Antibody Fv designs against a DUF1330 domain-containing protein

The target is a DUF1330 domain-containing protein from Pseudomonadota, and the sequence used may be a single domain of it. All structures and binding outcomes here come from computational prediction, and none has been measured.

Target sequence: MTDRYILVNGKVKPEPDLLKWTAWFEAADRQVARTTCGEYVVSTVFLGEDHSFGEGPPLIFETMVFPLGEWNQQDMNRYSTLEQAKAGHADMVKNWTGGKS

Starting Fv: VH: QVQLVESGGVVVQPGGSLRLSCAASGFTFSDAVMHWVRQAPGKGLEWVSLIDPKSDEIHYSDSVKGRFTISRDNSKNSLYLQMNSLRTEDTALYYCAKLERGKGRFDSHLAWGQGTLVTVSS VL: QSVLTQPPSASGTPGQRVTISCSGSSAKDERIGINWYQHLPGTAPKLLIYSNNKRPSGVPDRFSGSKSGTSASLAISGLQSEDEADYYCAAGVSFILVVFGGGTKLTVL

This is the structural model for those sequences.
Amino acid sequence: MTDRYILVNGKVKPEPDLLKWTAWFEAADRQVARTTCGEYVVSTVFLGEDHSFGEGPPLIFETMVFPLGEWNQQDMNRYSTLEQAKAGHADMVKNWTGGKS
Amino acid sequence: QVQLVESGGVVVQPGGSLRLSCAASGFTFSDAVMHWVRQAPGKGLEWVSLIDPKSDEIHYSDSVKGRFTISRDNSKNSLYLQMNSLRTEDTALYYCAKLERGKGRFDSHLAWGQGTLVTVSS
Amino acid sequence: QSVLTQPPSASGTPGQRVTISCSGSSAKDERIGINWYQHLPGTAPKLLIYSNNKRPSGVPDRFSGSKSGTSASLAISGLQSEDEADYYCAAGVSFILVVFGGGTKLTVL
């Protein structure tokens, strides 16, 4: 069973109703940050579903690095809070601005 | 290979009840998320309901909530849809479907049965 | 239900290449894989494309899928009379839910 969340004014809030969650998910601006680093994109979003699967704090934000114009994950991190996600995005950009780590 | 065989579709009067069945084979049914999806005449595909492997997560479309009940029997590899208080707009071909997962969490699709026809008319 | 938008109809003549678009927030999301189904009335929907551009075994290579930053597309090259069908895009938007587009009726002239 997967716990689902929405983001209200930067705060993570549970939303157990799948249809309400889906409507929010489809309408919301889930992007935290997006940075182009040469031929790569560093993308950080709110996932809306917990990727810890009940193991520790919810993992509901994700930074992913992929080639510009292609879906091919090169790197990834997940976080529990918006502040962690913003910091994690900046760290990932730093790592990929100097080339691959 | 995944096989899903629906049965139980018949002509029924408005206000009536009907139970659909789906016999599953070719996969570990007890591990699968299962769906019912329908298509009314001249309409598109409409998601109806889903149930997770352990029946801990069950969801319905607003159009059927309170009238339809999804269930499963993992020992019989069977999925069910109990339909009560049927309306003419419930007339449709009803499909059983298995969720197929890709590598990413957002990378899912459905494997389908052949469907069973429910007609709700006087 | 998601807002995946498809044209209600499309047409082409045998031998042509036809494309069918699918747009909406799920089609724009880089993380969400778009699926395509061919549906002949009275039969099971048939999976043509999954993960944006992958074909299951047995699907001819004249069916192809693509996804840009704004939408997804199904392309059918070398159009044949048997391609006349309804076509649906769909997306897995959660761990458990797949949502569908409104469908496109393809007529082969």

The site spans a helical stretch from L18 to E26, a strand surface around S43, V45 and E62, and loops that include the N-terminus, E49 to F53, and W71. Binder residues always carry VH or VL, so residues without a chain label belong to the target. Numbering is sequential along each chain, rather than by an antibody scheme. Each design is built on and compared with the reference, the best design so far, which is initially the starting Fv.

1. Two VL mutations, S to P at position 26 and R to K at position 31, give a design that underperforms badly in silico. Proline lacks the hydroxyl of VL S26, and the hydrogen bond to E26 disappears. VL K31 keeps the salt bridge with E62 but loses arginine's hydrogen bonds to S43 and the E62 backbone. Either loss could matter, and the reference stands.

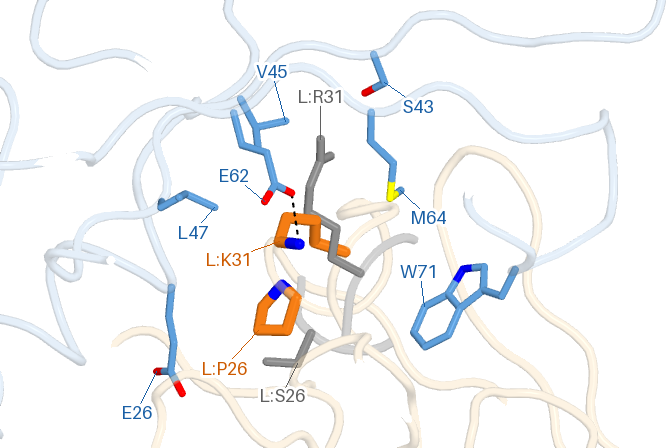
VL R to K at position 31 and S to P at position 26 are shown near E26, S43 and E62, with old side chains gray, new ones orange and target residues blue. In every panel, a dashed line is a polar contact in that particular model; the text counts only contacts that most of the models share.

2. This design combines VH L to F at position 50 and H to Y at position 59 with VL F to Y at position 95 and I to T at position 96. It underperforms by a wide margin. Both VH aromatics rest on L18, but CDR-L3 loosens. VL Y95 only grazes E49, where phenylalanine lay against T2, E49, H51 and F53, and the smaller, polar VL T96 gives up packing on R4 and L18. None of the mutations is kept.

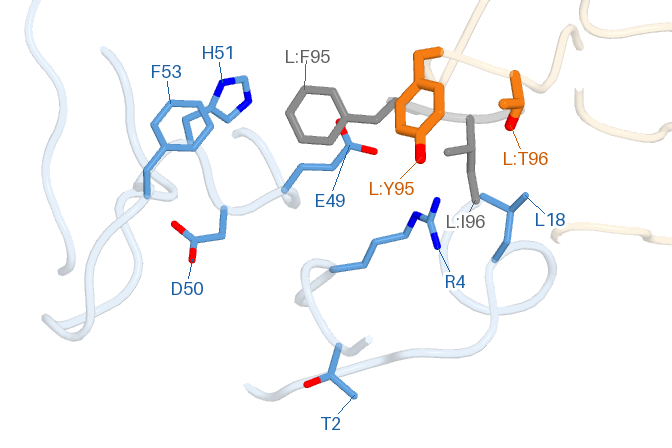
VL F to Y at position 95 and I to T at position 96 appear with R4, L18, E49, H51 and F53.

3. A single VH mutation, G to Y at position 104, outperforms the reference in silico. Glycine makes no lasting contact, whereas tyrosine packs against W71 and Q73 and hydrogen-bonds to the Q73 backbone. A ring with a polar tip seems well suited to a loop offering both an aromatic surface and exposed backbone. This design becomes the reference.

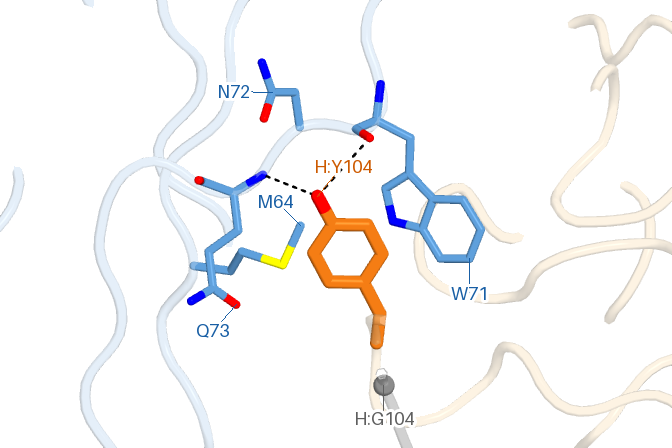
VH G to Y at position 104 is drawn beside W71, N72 and Q73.

4. With VH Y to G at position 104 and VL F to K at position 95, the design underperforms. The reversion removes the tyrosine's contacts with W71 and Q73, which may be enough to explain the decline. VL K95 keeps the backbone hydrogen bond to E49 and adds a bond to the D50 backbone, but leaves T2 and H51. Both mutations are dropped.

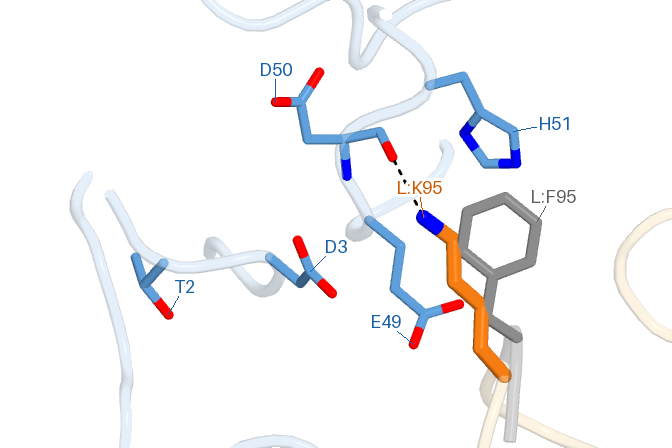
VL F to K at position 95 is shown with T2, E49, D50 and H51.

5. In VH, H to W at position 59 and R to S at position 105 together outperform the reference. The larger ring of VH W59 covers D17 as well as L18, and VH E57 gains a hydrogen bond to T2. VH S105 gives up the salt bridge with E49 while still bonding to H51, so that charge pair appears dispensable. The credit cannot be divided, and both mutations carry forward.

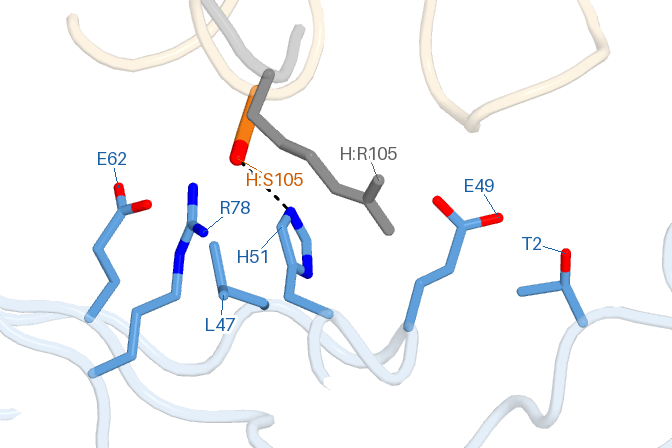
VH R to S at position 105 is pictured among E49, H51, E62 and R78.

6. Pairing VH D to L at position 107 with VL I to T at position 32 makes the design underperform severely. VH L107 hardly reaches W71, which aspartate lay against, and VL T32 loses isoleucine's hold on F25. VH F106 also leaves F25, while VH Y104 and VH S105 lose their bonds to Q73 and H51. The spread of losses suggests that CDR-H3 is unsettled. The reference stays.

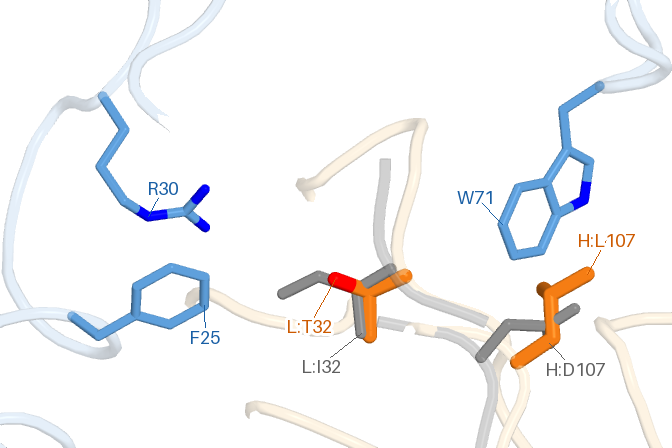
VL I to T at position 32 and VH D to L at position 107 are shown with F25, R30 and W71.

7. The mutations are VH S to K at position 105 and F to M at position 106, plus VL S to R at position 26 and F to L at position 95. The design underperforms heavily. VH K105 touches H51 without serine's hydrogen bond, VH M106 keeps F25 but loses L47, and VL L95 retains only E49 from the broad patch phenylalanine covered. VL R26 forms a salt bridge with E26 but sits near the like-charged R30. Lost aromatic packing is one plausible cause, and nothing is retained.

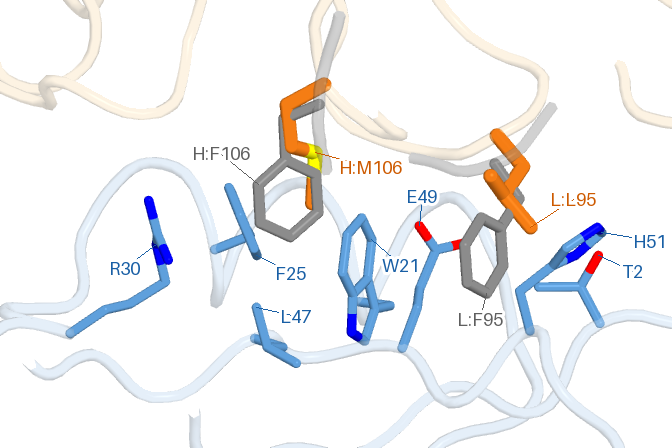
VL F to L at position 95 and VH F to M at position 106 appear with F25, L47, E49 and H51.

8. Introducing VH F to Y at position 106 and VL R to Y at position 31 leaves the design level with the reference in silico. VH Y106 stays on F25 and hydrogen-bonds to E49 and the L47 backbone. VL Y31 trades the E62 salt bridge for wider packing across the strands, with bonds to the backbone of S43, E62 and M64. Gains and losses may cancel, and the reference is unchanged.

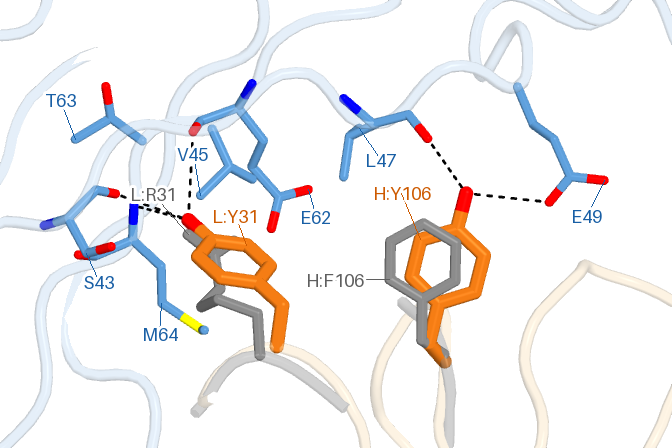
VL R to Y at position 31 and VH F to Y at position 106 are drawn with S43, L47, E49, E62 and M64.

9. Here VH takes D to S at position 56 and S to R at position 105, while VL takes E to L at position 30 and R to W at position 31. The design underperforms. VH position 56 remains at the fringe of M1. VH R105 pairs with E62 but approaches R78, a likely source of repulsion. VL L30 keeps F66 and VL W31 spreads over the strands, at the cost of their salt bridges with R34 and E62, respectively. The set is discarded.

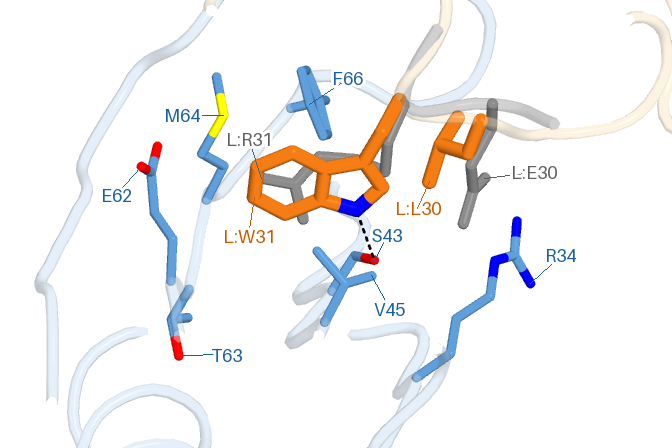
VL R to W at position 31 and E to L at position 30 are shown against R34, V45, E62, M64 and F66.

10. On its own, VL L to W at position 97 underperforms the reference. Tryptophan keeps leucine's contacts with L18 and T22 and adds L19, while VH E57 loses a hydrogen bond to T2. The local contacts do not explain the decline, though the bulky ring may shift the fit against the helix. Leucine stays.

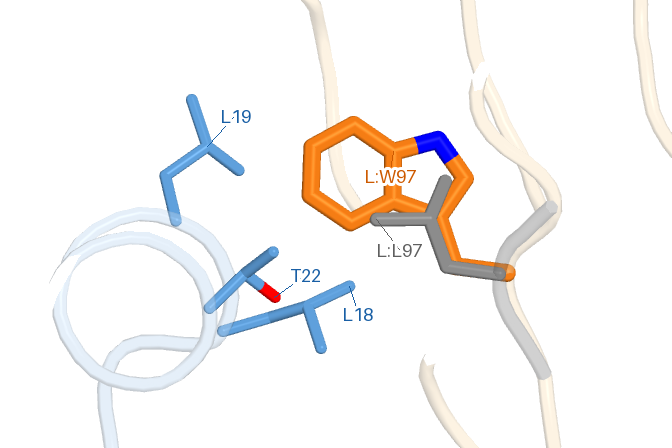
VL L to W at position 97 is pictured beside L18, L19 and T22.

11. A design with VH F to L at position 106 and VL V to N at position 99 underperforms sharply. VH L106 still packs on F25 and L47, and VL N99 gains a hydrogen bond to E26, which valine only brushed. Elsewhere, VH E57 loses its bonds to T2. The contacts account poorly for so large a drop, although a ring may fit VH position 106 better. Neither mutation is adopted.

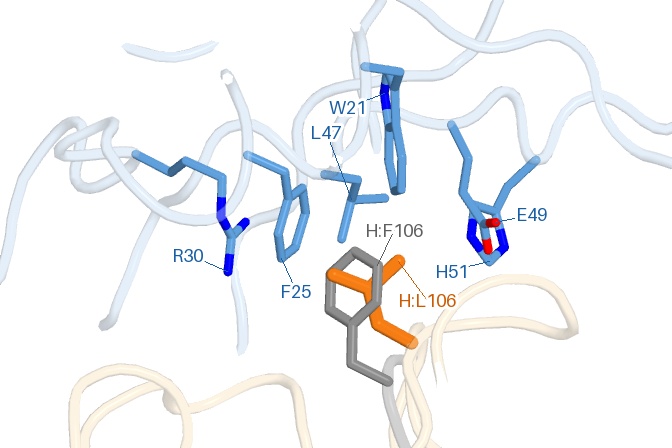
VH F to L at position 106 is shown with W21, F25 and L47.

12. The VL mutation V to L at position 93 performs about as well as the reference. Both side chains lie against F25 and E26, so the extra carbon seems to change little locally. New contacts elsewhere, including VH S105 with E62, bring no clear predicted benefit. Valine is retained.

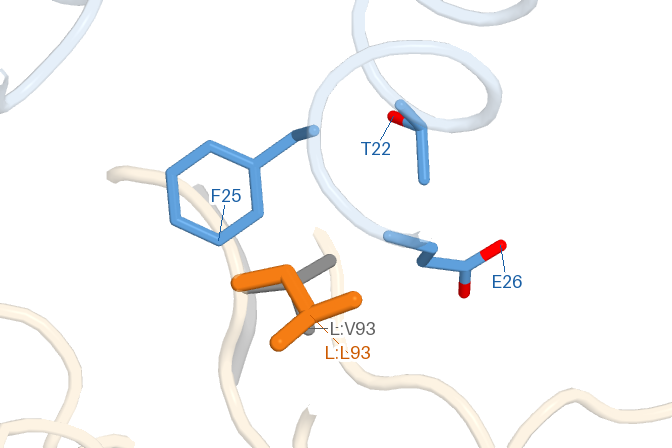
VL V to L at position 93 appears next to T22, F25 and E26.

13. VH D to S at position 56 joins three VL mutations: K to W at position 28, G to L at position 33 and F to Y at position 95. The design outperforms the reference in silico. Where lysine had no stable contact, VL W28 packs on F25 and E26 and bonds to the F25 backbone. VL L33 packs on W71, which glycine scarcely reached. VL Y95 contacts M1 and F53 and keeps the backbone bond to E49, while VH S56 makes no steady contact. M1 leaves VH E57 for VH V33, VH D52 and VH P53. The added hydrophobic packing may help, but no mutation is isolated. All four enter the reference.

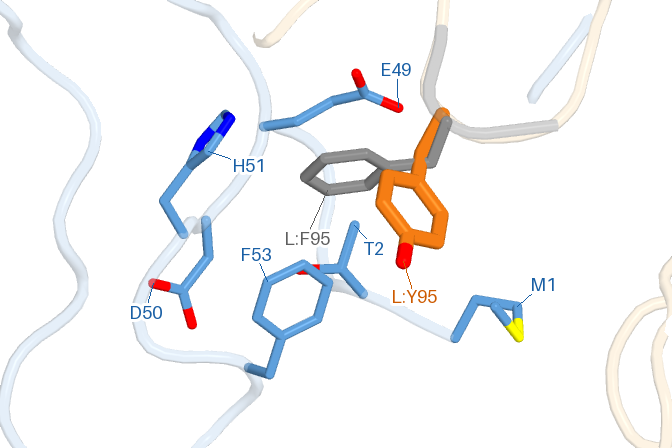
VL F to Y at position 95 is drawn with M1, E49, H51 and F53.

14. Combining VH S to F at position 105 with VL R to Q at position 31 yields a design that underperforms by far. In the reference, VH S105 hydrogen-bonds to H51, E62 and R78, and phenylalanine offers this polar cluster only packing. VL Q31 preserves arginine's hydrogen bonds but not its salt bridge. E62 thus loses both side-chain partners, a plausible cost, and the VH packing around M1 also goes. The reference holds.

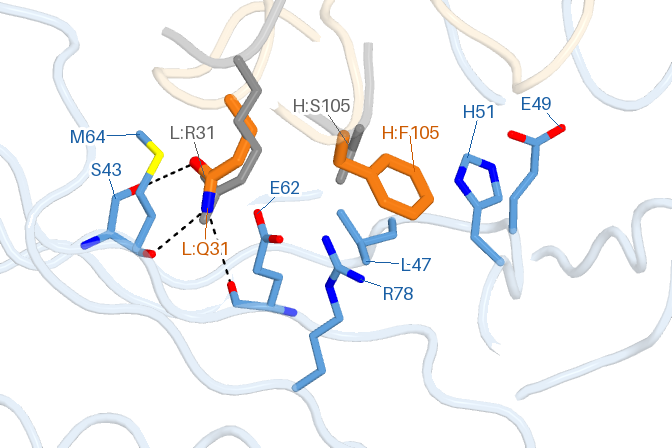
VL R to Q at position 31 and VH S to F at position 105 are shown with S43, H51, E62 and R78.

15. Two VL mutations, L to M at position 33 and I to F at position 96, underperform together. VL M33 packs on W71 as leucine does. VL F96, despite its size, only skims R4 and L18, whereas isoleucine sits against M1 and L18. M1 also loses its VH contacts, suggesting that the ring fits this corner poorly. Neither is carried forward.

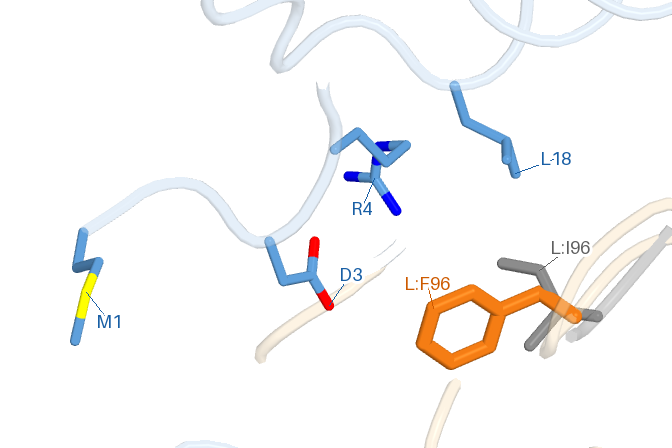
VL I to F at position 96 is pictured with M1, R4 and L18.

16. This design carries VH Y to I at position 104 and, in VL, S to G at position 94, Y to R at position 95 and I to A at position 96. It underperforms greatly. VH I104 keeps W71 but loses M64 and Q73. VL G94 barely reaches W21, which serine packed against, and VL A96 leaves M1 and L18. VL R95 gives up M1 and F53 and gains a salt bridge with D3, apparently too little to offset the lost packing. All are set aside.

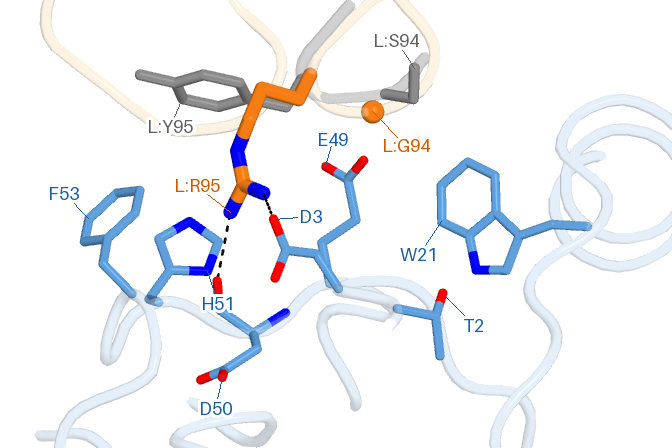
VL Y to R at position 95 and S to G at position 94 appear with D3, W21, E49 and F53.

17. With VL D to I at position 29 and E to Y at position 30, the design underperforms the reference by a large margin. The acidic pair formed salt bridges with R30 and R34, and both vanish. VL I29 has no stable partner, and VL Y30 makes only a backbone hydrogen bond to R30, leaving F66 and W71. Charge matching probably helps seat this loop. The reference is kept.

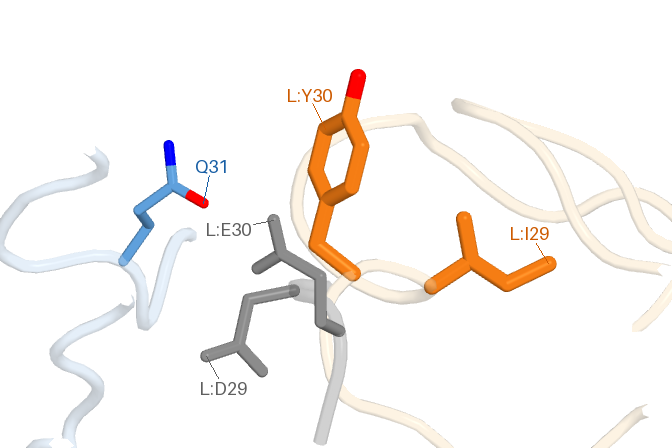
VL E to Y at position 30 and D to I at position 29 are shown near target Q31, with the old binder overlaid on the new pose.

Design 13 is the best overall. It far outperforms the starting Fv in silico, and its interface is predicted with confidence. It differs from the start by VH S56, VH W59, VH Y104, VH S105, VL W28, VL L33 and VL Y95.

Final Fv: VH: QVQLVESGGVVVQPGGSLRLSCAASGFTFSDAVMHWVRQAPGKGLEWVSLIDPKSSEIWYSDSVKGRFTISRDNSKNSLYLQMNSLRTEDTALYYCAKLERGKYSFDSHLAWGQGTLVTVSS VL: QSVLTQPPSASGTPGQRVTISCSGSSAWDERILINWYQHLPGTAPKLLIYSNNKRPSGVPDRFSGSKSGTSASLAISGLQSEDEADYYCAAGVSYILVVFGGGTKLTVL

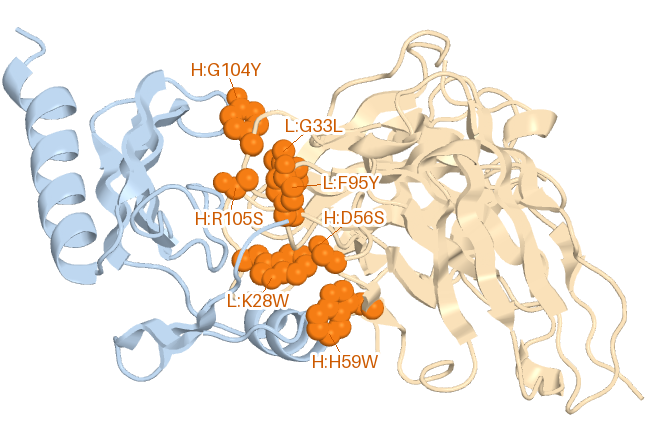
The whole final complex is shown with the target pale blue, the binder pale orange and the side chains that differ from the start as orange spheres.

The predictions favor a binder that covers the exposed aromatics W71 and F25. Tyrosine at VH position 104, against W71 and Q73, is the only gain isolated by a single mutation. The other preferences rest mostly on combined changes and are less certain. VL L33 adds packing on W71, while VL W28, VL I32 and an aromatic at VH position 106 cover F25. Around L18, the favored arrangement is VH W59 with medium-sized aliphatics, VL I96 and VL L97. VL position 95 suits a ring reaching toward F53, although tyrosine appears in both an improved and a poorer design.

On the polar surface, the predictions favor acidic residues at VL positions 29 and 30, facing R30 and R34, and a small hydrogen-bonding residue at VH position 105. VL position 31 suits arginine against S43 and E62, with tyrosine a possible alternative alongside VH Y106. They disfavor tryptophan at VL position 97, and designs that shrink or enlarge VL I96, remove the rings at VH positions 104 and 106 or VL position 95, put bulk back at VH position 105, or replace the acidic pair in CDR-L1.